# Mutating a minibinder against Enterococcus adenylate cyclase

The starting design was a 63-residue minibinder that lay against adenylate cyclase from Enterococcus with a short strand, two helices and their connecting loops.

Target sequence: MSEQLEIEWKTALTKEEYTRLLTKLNITEFFIQTNSYFDTPTFTLQSKKCGLRIRLLDTYAELTLKSPQPVGKLETTDQLTLAEAKELLQLGRIPNEGAVAQALETLGIHPAEVVKFAELTTKRAELPINEGLLAIDESWAHNLHDYELELEVDEAHADQAHFLNLLNNWNLTFHPTKNKIQRAKEAADSTK

Starting binder: MARQRERPSPFAEDPDSAAARLGRALLYQALRGQYGGPVDLASFSPEELWLAWLEYDDRRDRR

Structure prediction before any mutation:
């Protein structure tokens, strides 16, 4: 059951813990992903349970609107060049044309009403281990700079005790934290 | 290009659907993992729940 493998545990890491863990696990390969999140100033998309973001990838970007459906969700995506996306991100805006713009209009939202409310850059390493899939993140959002470990487990390793034991074996301390997008939004709000 | 998918979502329009029930279970597990123990979804603001789901769902989009 693939949904069962999505049980996950998280902890914040100090910089020392992050650095030591990368060395211990011989981690040298990372990918970087920048997501910027958009809504109206009154958060109309959130009220409609929609999500809107631009994701910068290596050679292009994607503008994606996620909307609820009776069963599941609808994802509407416009591909953007990196140059287009970087200009939009600098302005804190989205395009006035395209599939996402049309979908927003059907929701009664003009694309010009939409502004960036958060941005998050993450440098992630992923490592399969016996307990599951480990992810080790370094993240930036405005003046926020932090580190996080995530472990996605199957049912055999789902108990928190397994996770805490793994942290202890690596000399890591459990520190609960808010989700990444929430931290990014709080960082953006604190600089305004 | 728009696509409708029968994928878990705690916010599917039919709250009694299998997709909605599984979506809420997945959101519970994400928050439980984040806070390190049992949580009550009713104790979170709608914004907190939505942002937690956005993060969870964005992580899956890499696949």
């Amino acid at each position: 059951m693939s949904e069962q493998l999505e049980i996950e545990w998280k902890t914040a890491l100090t910089k020392e813990e992050y650095t030591r863990l990368l060395t211990k696990l011989n981690i040298t390969e990372f990918f970087i992903q920048t997501n910027s999140y958009f809504d109206t100033p009154t958060f109309t998309l959130q009220s409609k349970k929609c999500g809107l973001r631009i994701r910068l990838l290596d050679t292009y970007a994607e503008l994606t609107l996620k909307s609820p459906q009776p069963v599941g969700k609808l994802e509407t995506t416009d591909q953007l060049t990196l140059a287009e996306a970087k200009e939009l991100l600098q302005l804190g805006r989205i395009p006035n044309e395209g599939a996402v713009a049309q979908a927003l209009e059907t929701l009664g939202i003009h694309p010009a009403e939409v502004v960036k409310f958060a941005e998050l850059t993450t440098k992630r390493a992923e490592l399969p281990i016996n307990e599951g899939l480990l992810a080790i993140d370094e993240s930036w959002a405005h003046n926020l700079h932090d580190y996080e470990l995530e472990l996605e487990v199957d049912e055999a390793h789902a108990d928190q005790a397994h996770f805490l034991n793994l942290l202890n074996n690596w000399n890591l301390t459990f520190h609960p934290t808010k989700n990444k997008i929430q931290r990014a939004k709080e960082a953006a709000d604190s600089t305004k | 290009m728009a696509r409708q998918r029968e994928r878990p979502s705690p916010f599917a329009e039919d709250p009694d659907s299998a997709a909605a029930r599984l979506g809420r279970a997945l959101l519970y597990q994400a928050l439980r993992g984040q806070y390190g123990g049992p949580v009550d979804l009713a104790s979170f603001s709608p914004e907190e729940l939505w942002l937690a789901w956005l993060e969870y769902d964005d992580r899956r989009d890499r696949r």

The binder's strand paired with the target's backbone at Lys73 and Glu75. Its first helix rested against target Ile7 and Trp9, while its second brought aspartates to target Arg53 and Lys66. All structures and binding effects were predicted by computation, not measured.

Each round mutated the parent, the best binder so far, and was compared with it. Residues belong to the binder unless marked as the target's.

## Round 1: tryptophan in place of Leu51

Leu51, in the second helix, touched target Gln182. The mutation scored above the parent and was kept. Trp51 reached target Gln46, Phe117, Ile181, Gln182 and Lys185, and its backbone hydrogen-bonded to target Asn179. The broad ring probably covered surface that leucine could not.

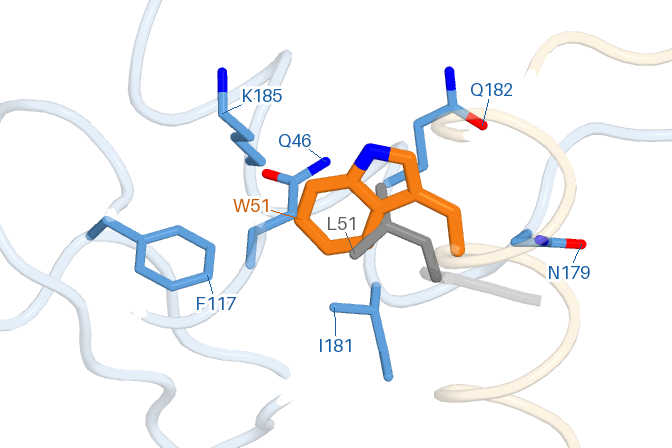
Tryptophan (orange) in place of Leu51 (gray), with target Phe117, Ile181, Gln182 and Lys185 in blue. Each close-up shows one of several predicted models, with close polar atoms joined by dashes; only those that persist from model to model count as bonds in the text.

## Round 2: alanine in place of both Pro8 and Gly33

Loop residue Pro8 leaned on target Glu3, and Gly33, in the first helix, shared a backbone hydrogen bond with target Lys10. The pair was expected to help and was carried forward. Ala8's backbone bonded to target Glu3, while Ala33 nestled against target Glu8, Trp9 and Lys10. Alanine may have steadied the helix, but neither mutation was tested alone.

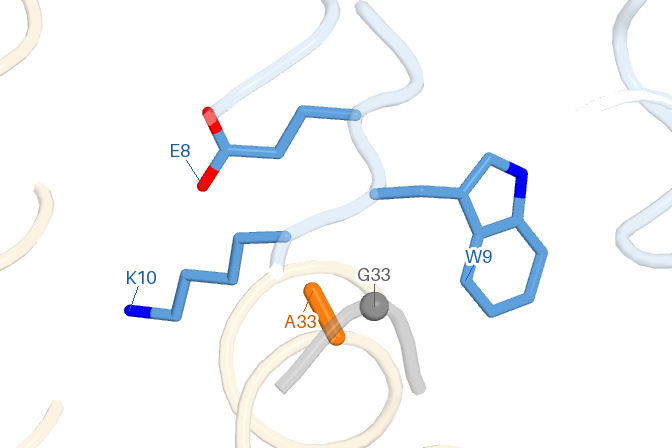
Alanine in place of Gly33, beside target Glu8, Trp9 and Lys10.

## Round 3: aspartate in place of Glu55

In the second helix, Glu55 hydrogen-bonded to the target's Asn179 and Lys180 backbone and touched its Ile181. The variant scored about level, so the parent stayed. Asp55 lost the Asn179 bond but kept the other contacts, which apparently sufficed.

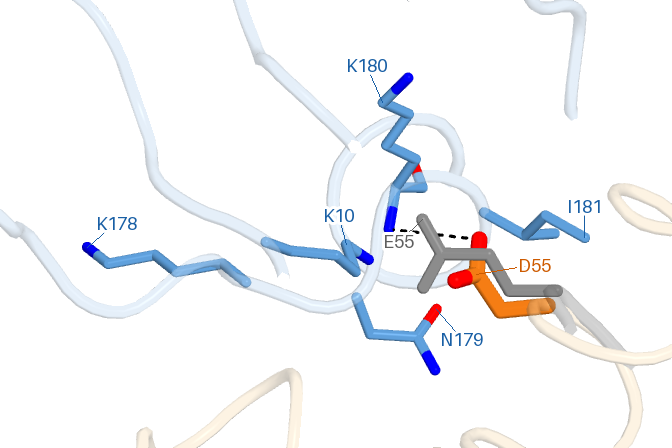
Aspartate in place of Glu55, near target Asn179, Lys180 and Ile181.

## Round 4: arginine in place of Glu47

Glu47, also in the second helix, only grazed target Gln46. The mutation was computed to be strongly unfavorable and was dropped. The variant could not be placed reliably on the target, so its contacts offered no explanation.

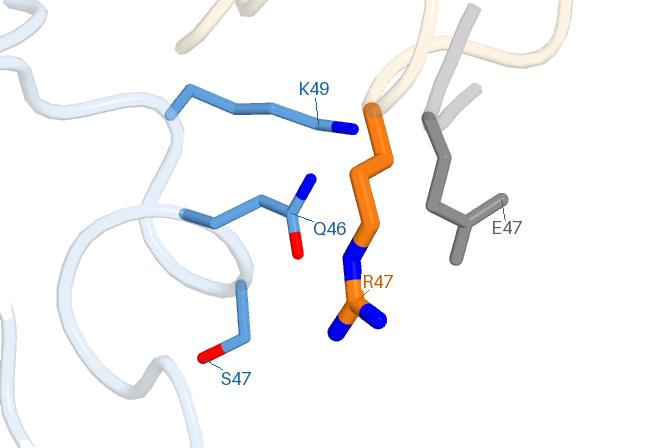
Arginine in place of Glu47, overlaid on the parent's pose near target Gln46 and Lys49.

## Round 5: asparagine in place of Gln34

Gln34, in the first helix, shared a backbone hydrogen bond with target Thr177. The change was computed to be neutral and was not kept. Asn34 retained that bond and added others to target Lys10 and Thr177, perhaps merely replacing bonds to water.

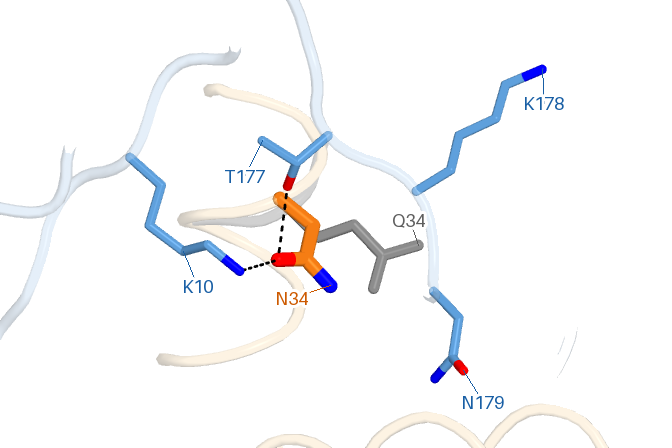
Asparagine in place of Gln34, with target Lys10 and Thr177.

## Round 6: tryptophan in place of Ala12, leucine in place of Gly36

Both sat in loops, Ala12 against target Val71 and Gly72, and Gly36 with its backbone bonded to target Gln160. The pair scored far below the parent and was discarded. Leu36 reached target Leu164 and Phe174, but Trp12 only brushed target Gln69, whose backbone bond to binder Glu13 disappeared. Bulk may have displaced that loop, though either mutation could have been responsible.

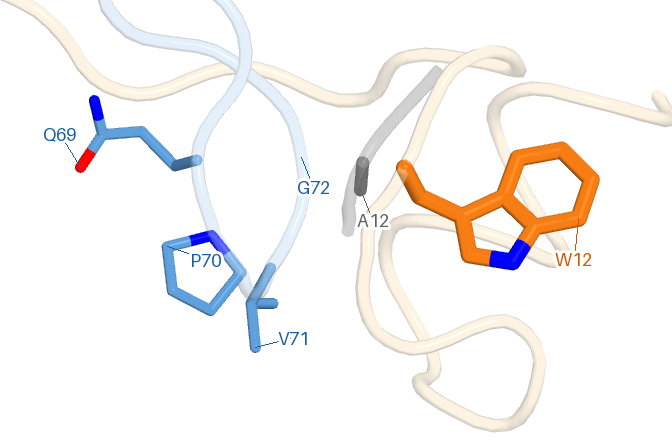
Tryptophan in place of Ala12, near target Gln69, Val71 and Gly72.

## Round 7: threonine in place of Glu13, leucine in place of Trp50

Loop residue Glu13 touched target Gln69 and Pro70. Trp50, in the second helix, lay against the target's Gln46 and Lys49 and bonded to its Cys50 backbone. Little difference was expected, and the parent stood. Thr13 kept the backbone bond to target Gln69, and Leu50 still met target Gln46 and Lys49, suggesting that the lost contacts mattered little.

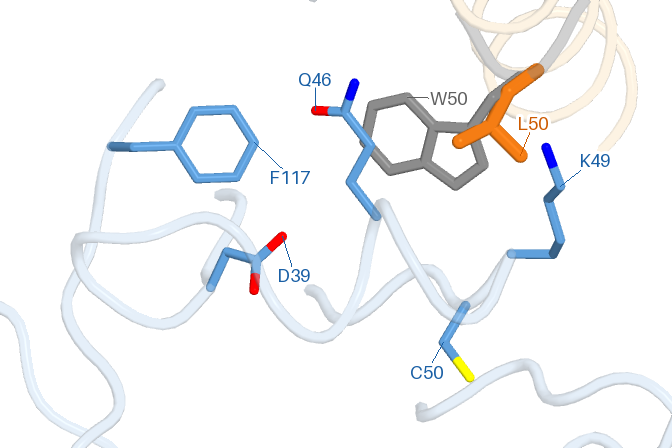
Leucine in place of Trp50, beside target Gln46, Lys49 and Cys50.

## Round 8: phenylalanine in place of Tyr56, serine in place of Asp61

In the second helix, Tyr56 skimmed target Glu6 and Glu8, while Asp61 formed a salt bridge with target Lys66 close to target Glu75. This variant scored alongside the parent and was set aside. Phe56 rested on target Glu8, and Ser61 made only faint contact. Relief of repulsion from Glu75 may have offset the lost bridge.

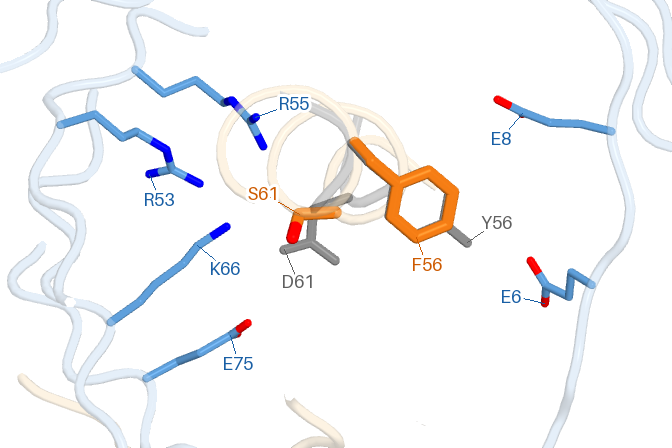
Phenylalanine in place of Tyr56 and serine in place of Asp61, with target Glu8, Lys66 and Glu75.

## Round 9: lysine in place of Arg59, serine in place of Asp61

Arg59, in the second helix, bridged to the target's Glu8 and Glu150 near its positive Lys10 and Arg124. Asp61 paired with target Lys66. The computed effect was negligible, leaving the parent unchanged. Ser61 again lost its bridge, while Lys59 paired with target Glu148 and Glu150, probably preserving a similar charge balance.

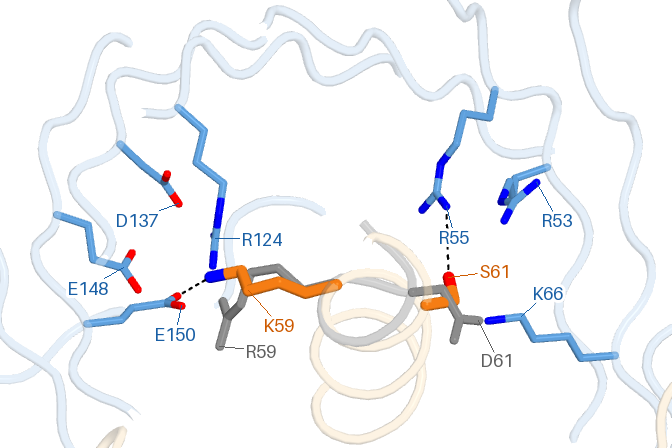
Lysine in place of Arg59 and serine in place of Asp61, with target Lys66, Glu148 and Glu150.

## Round 10: valine in place of Leu26

Leu26, in the first helix, packed against target Leu5. The mutation was expected to hurt greatly and was rejected. Val26 still touched Leu5, so that contact did not explain the drop. Valine's shorter reach and lower helix propensity may have contributed.

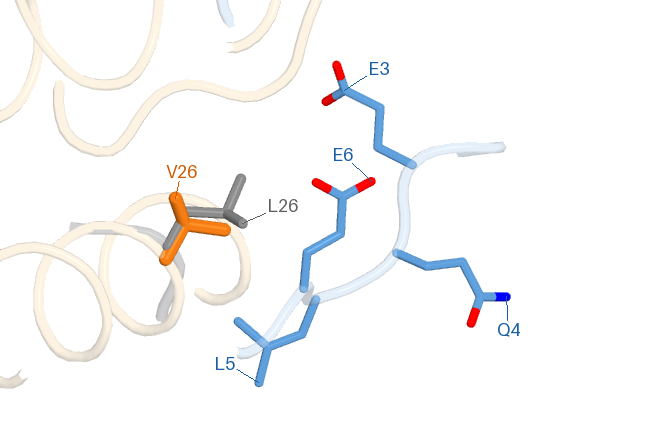
Valine in place of Leu26, beside target Leu5.

## Round 11: serine in place of Glu13

Glu13 lay along target Gln69 and Pro70. Serine scored about the same and was not adopted. It gave up that packing but held the backbone bond to Gln69, suggesting that the acidic side chain was dispensable.

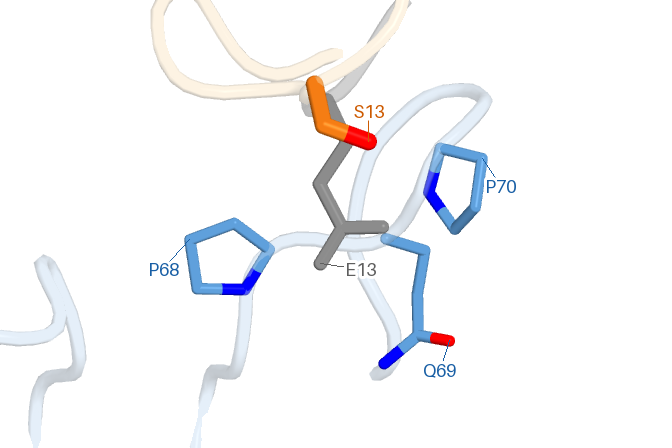
Serine in place of Glu13, near target Gln69 and Pro70.

## Round 12: glutamine in place of Ala8, valine in place of Arg63

Ala8's backbone bonded to target Glu3, and the terminal Arg63 hardly reached target Phe31, Gln33 and Glu126. Computed to be unfavorable, the pair was dropped. Val63 met target Phe31 and Leu57, but target Glu3 lost both the backbone bond and its salt bridge to binder Arg7. Those losses may have dominated, although the mutations were not separated.

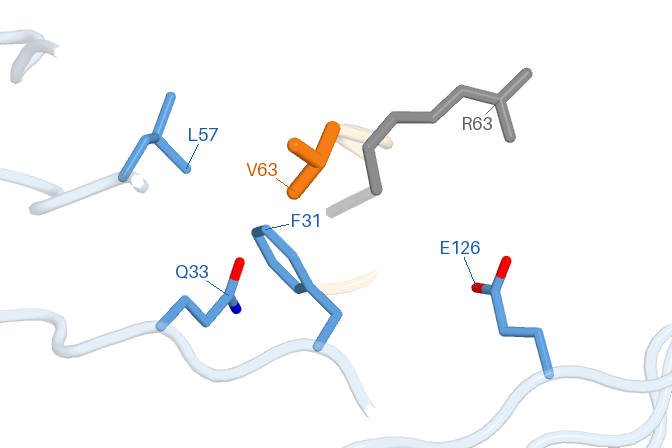
Valine in place of Arg63, with target Phe31 and Leu57.

## Round 13: isoleucine in place of Arg59

Arg59 paired with target Glu8 and Glu150. The mutation was expected neither to help nor to hurt, and the parent remained. Ile59 scarcely met the target. Losing the bridges also removed repulsion from target Lys10 and Arg124, and these effects plausibly cancelled.

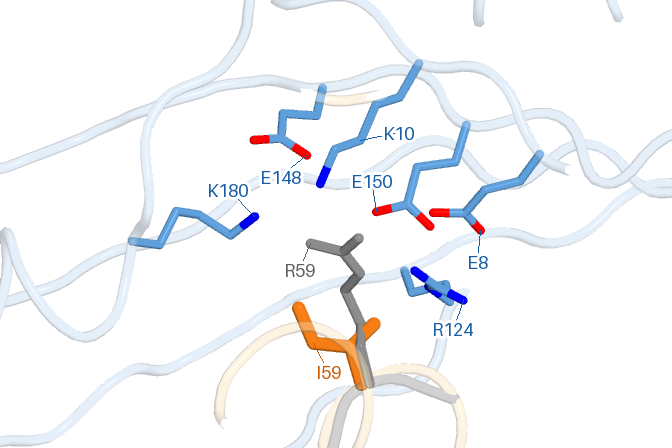
Isoleucine in place of Arg59, near target Glu8, Lys10, Arg124 and Glu150.

## Round 14: tyrosine in place of Ser9, histidine in place of Ala12

Within one loop, Ser9 touched target Gly72 and Lys73, and Ala12 touched target Val71 and Gly72. The pair was computed to be highly unfavorable and was discarded. Tyr9 bonded to the target's backbone at Lys49, and His12 did so at Gln69 and Pro70, but binder Glu13 lost its backbone bond. As in round 6, larger residues may have shifted the loop.

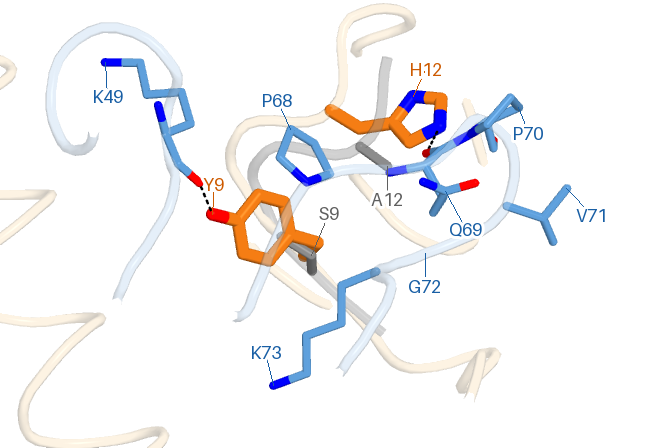
Tyrosine in place of Ser9 and histidine in place of Ala12, with target Lys49, Gln69, Pro70 and Gly72.

## Round 15: serine in place of Leu22, arginine in place of Ala33

Along the first helix, Leu22 covered target Glu3, Gln4 and Leu5, and Ala33 met target Glu8, Trp9 and Lys10. The variant scored far below the parent, which stayed. Arg33 gained a salt bridge to target Glu8, but Ser22 made no lasting contact. Lost leucine packing was a plausible cause, though arginine could also have contributed.

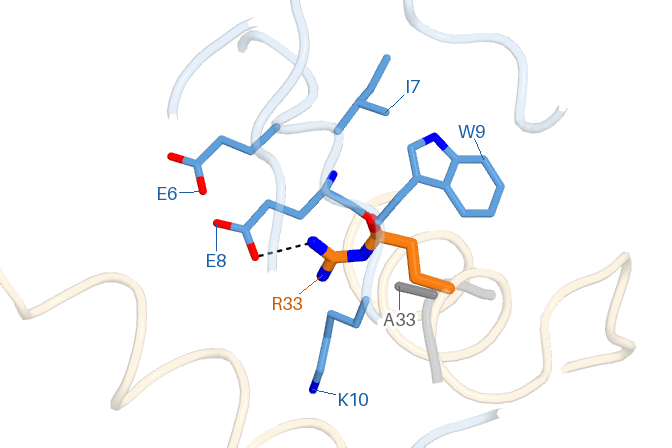
Arginine in place of Ala33, beside target Glu8, Trp9 and Lys10.

## Round 16: leucine in place of Trp51

Trp51 lay against target Phe117, Ile181, Gln182 and Lys185. This reversal was expected to hurt, so tryptophan was retained. Leu51 kept its backbone bond but packed only against Gln182, supporting the inference that broad coverage mattered.

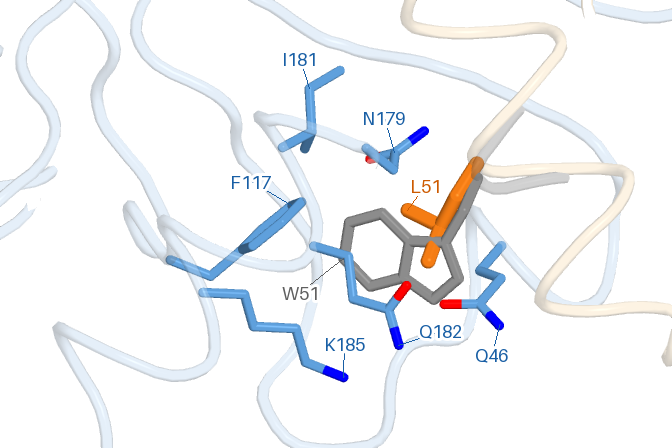
Leucine in place of Trp51, with target Phe117, Ile181, Gln182 and Lys185.

## Round 17: leucine in place of Glu13

Glu13 rested on target Gln69 and Pro70, with a backbone bond to the former. The mutation was computed to be favorable, and the variant became the parent. Leu13 had the same partners, so contacts alone did not explain the gain. A sizeable nonpolar side chain may have suited the proline surface better than glutamate, threonine or serine.

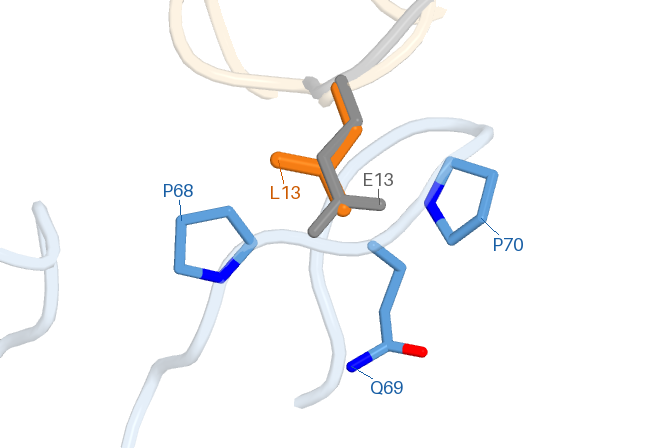
Leucine in place of Glu13, beside target Pro68, Gln69 and Pro70.

## Round 18: tyrosine in place of Trp51

Trp51 still covered target Phe117, Ile181, Gln182 and Lys185. Tyrosine scored below the parent and was not kept. It hydrogen-bonded to target Gln46 and held most of the packing but, like leucine, missed Phe117. Reaching that ring probably set tryptophan apart.

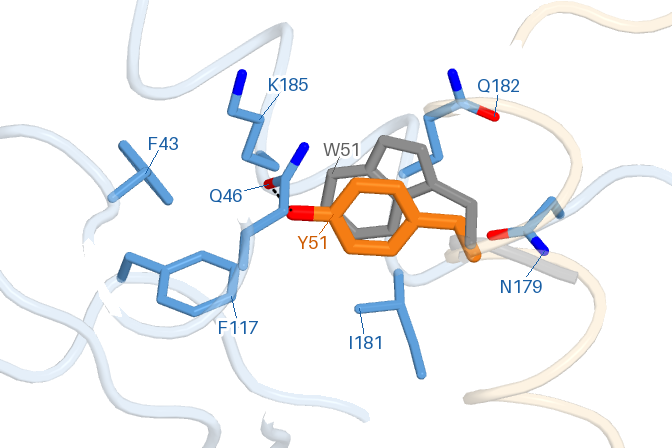
Tyrosine in place of Trp51, with target Gln46, Phe117 and Ile181.

## The final design

The best design came from round 17 and carried Ala8, Leu13, Ala33 and Trp51. It scored far above the start, with a confidently predicted interface.

Final binder: MARQRERASPFALDPDSAAARLGRALLYQALRAQYGGPVDLASFSPEELWWAWLEYDDRRDRR

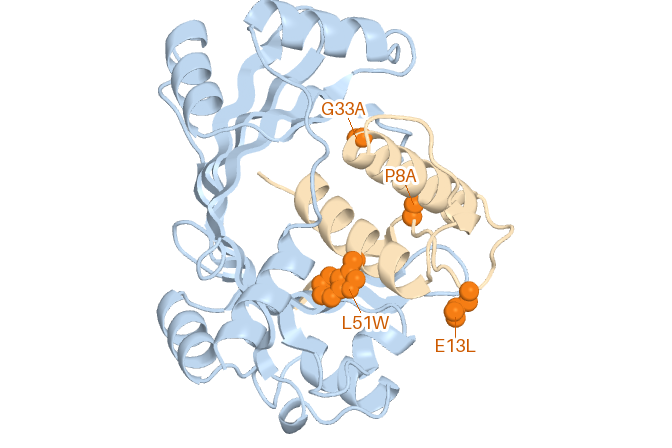
The final complex, with the target pale blue, the binder pale orange and the side chains changed from the start as orange spheres.

## What this target wants from a binder

The predictions favored nonpolar packing: tryptophan at binder position 51, reaching target Phe117; leucine at 13, against target Pro70; and leucine over valine at 26, against target Leu5. Paired mutations suggested, less firmly, alanines at 8 and 33, leucine at 22 and small residues at 9 and 12. The strand pairing and the salt bridges from Asp57 and Asp58 to the target's basic residues also supported the modelled interface, but were not tested directly.

The predictions argued against arginine in place of Glu47 and against combinations that put a ring at position 12. The changes tried at 34, 50, 55, 56, 59 and 61 were tolerated without gain, and new hydrogen bonds or salt bridges did not reliably improve predicted binding.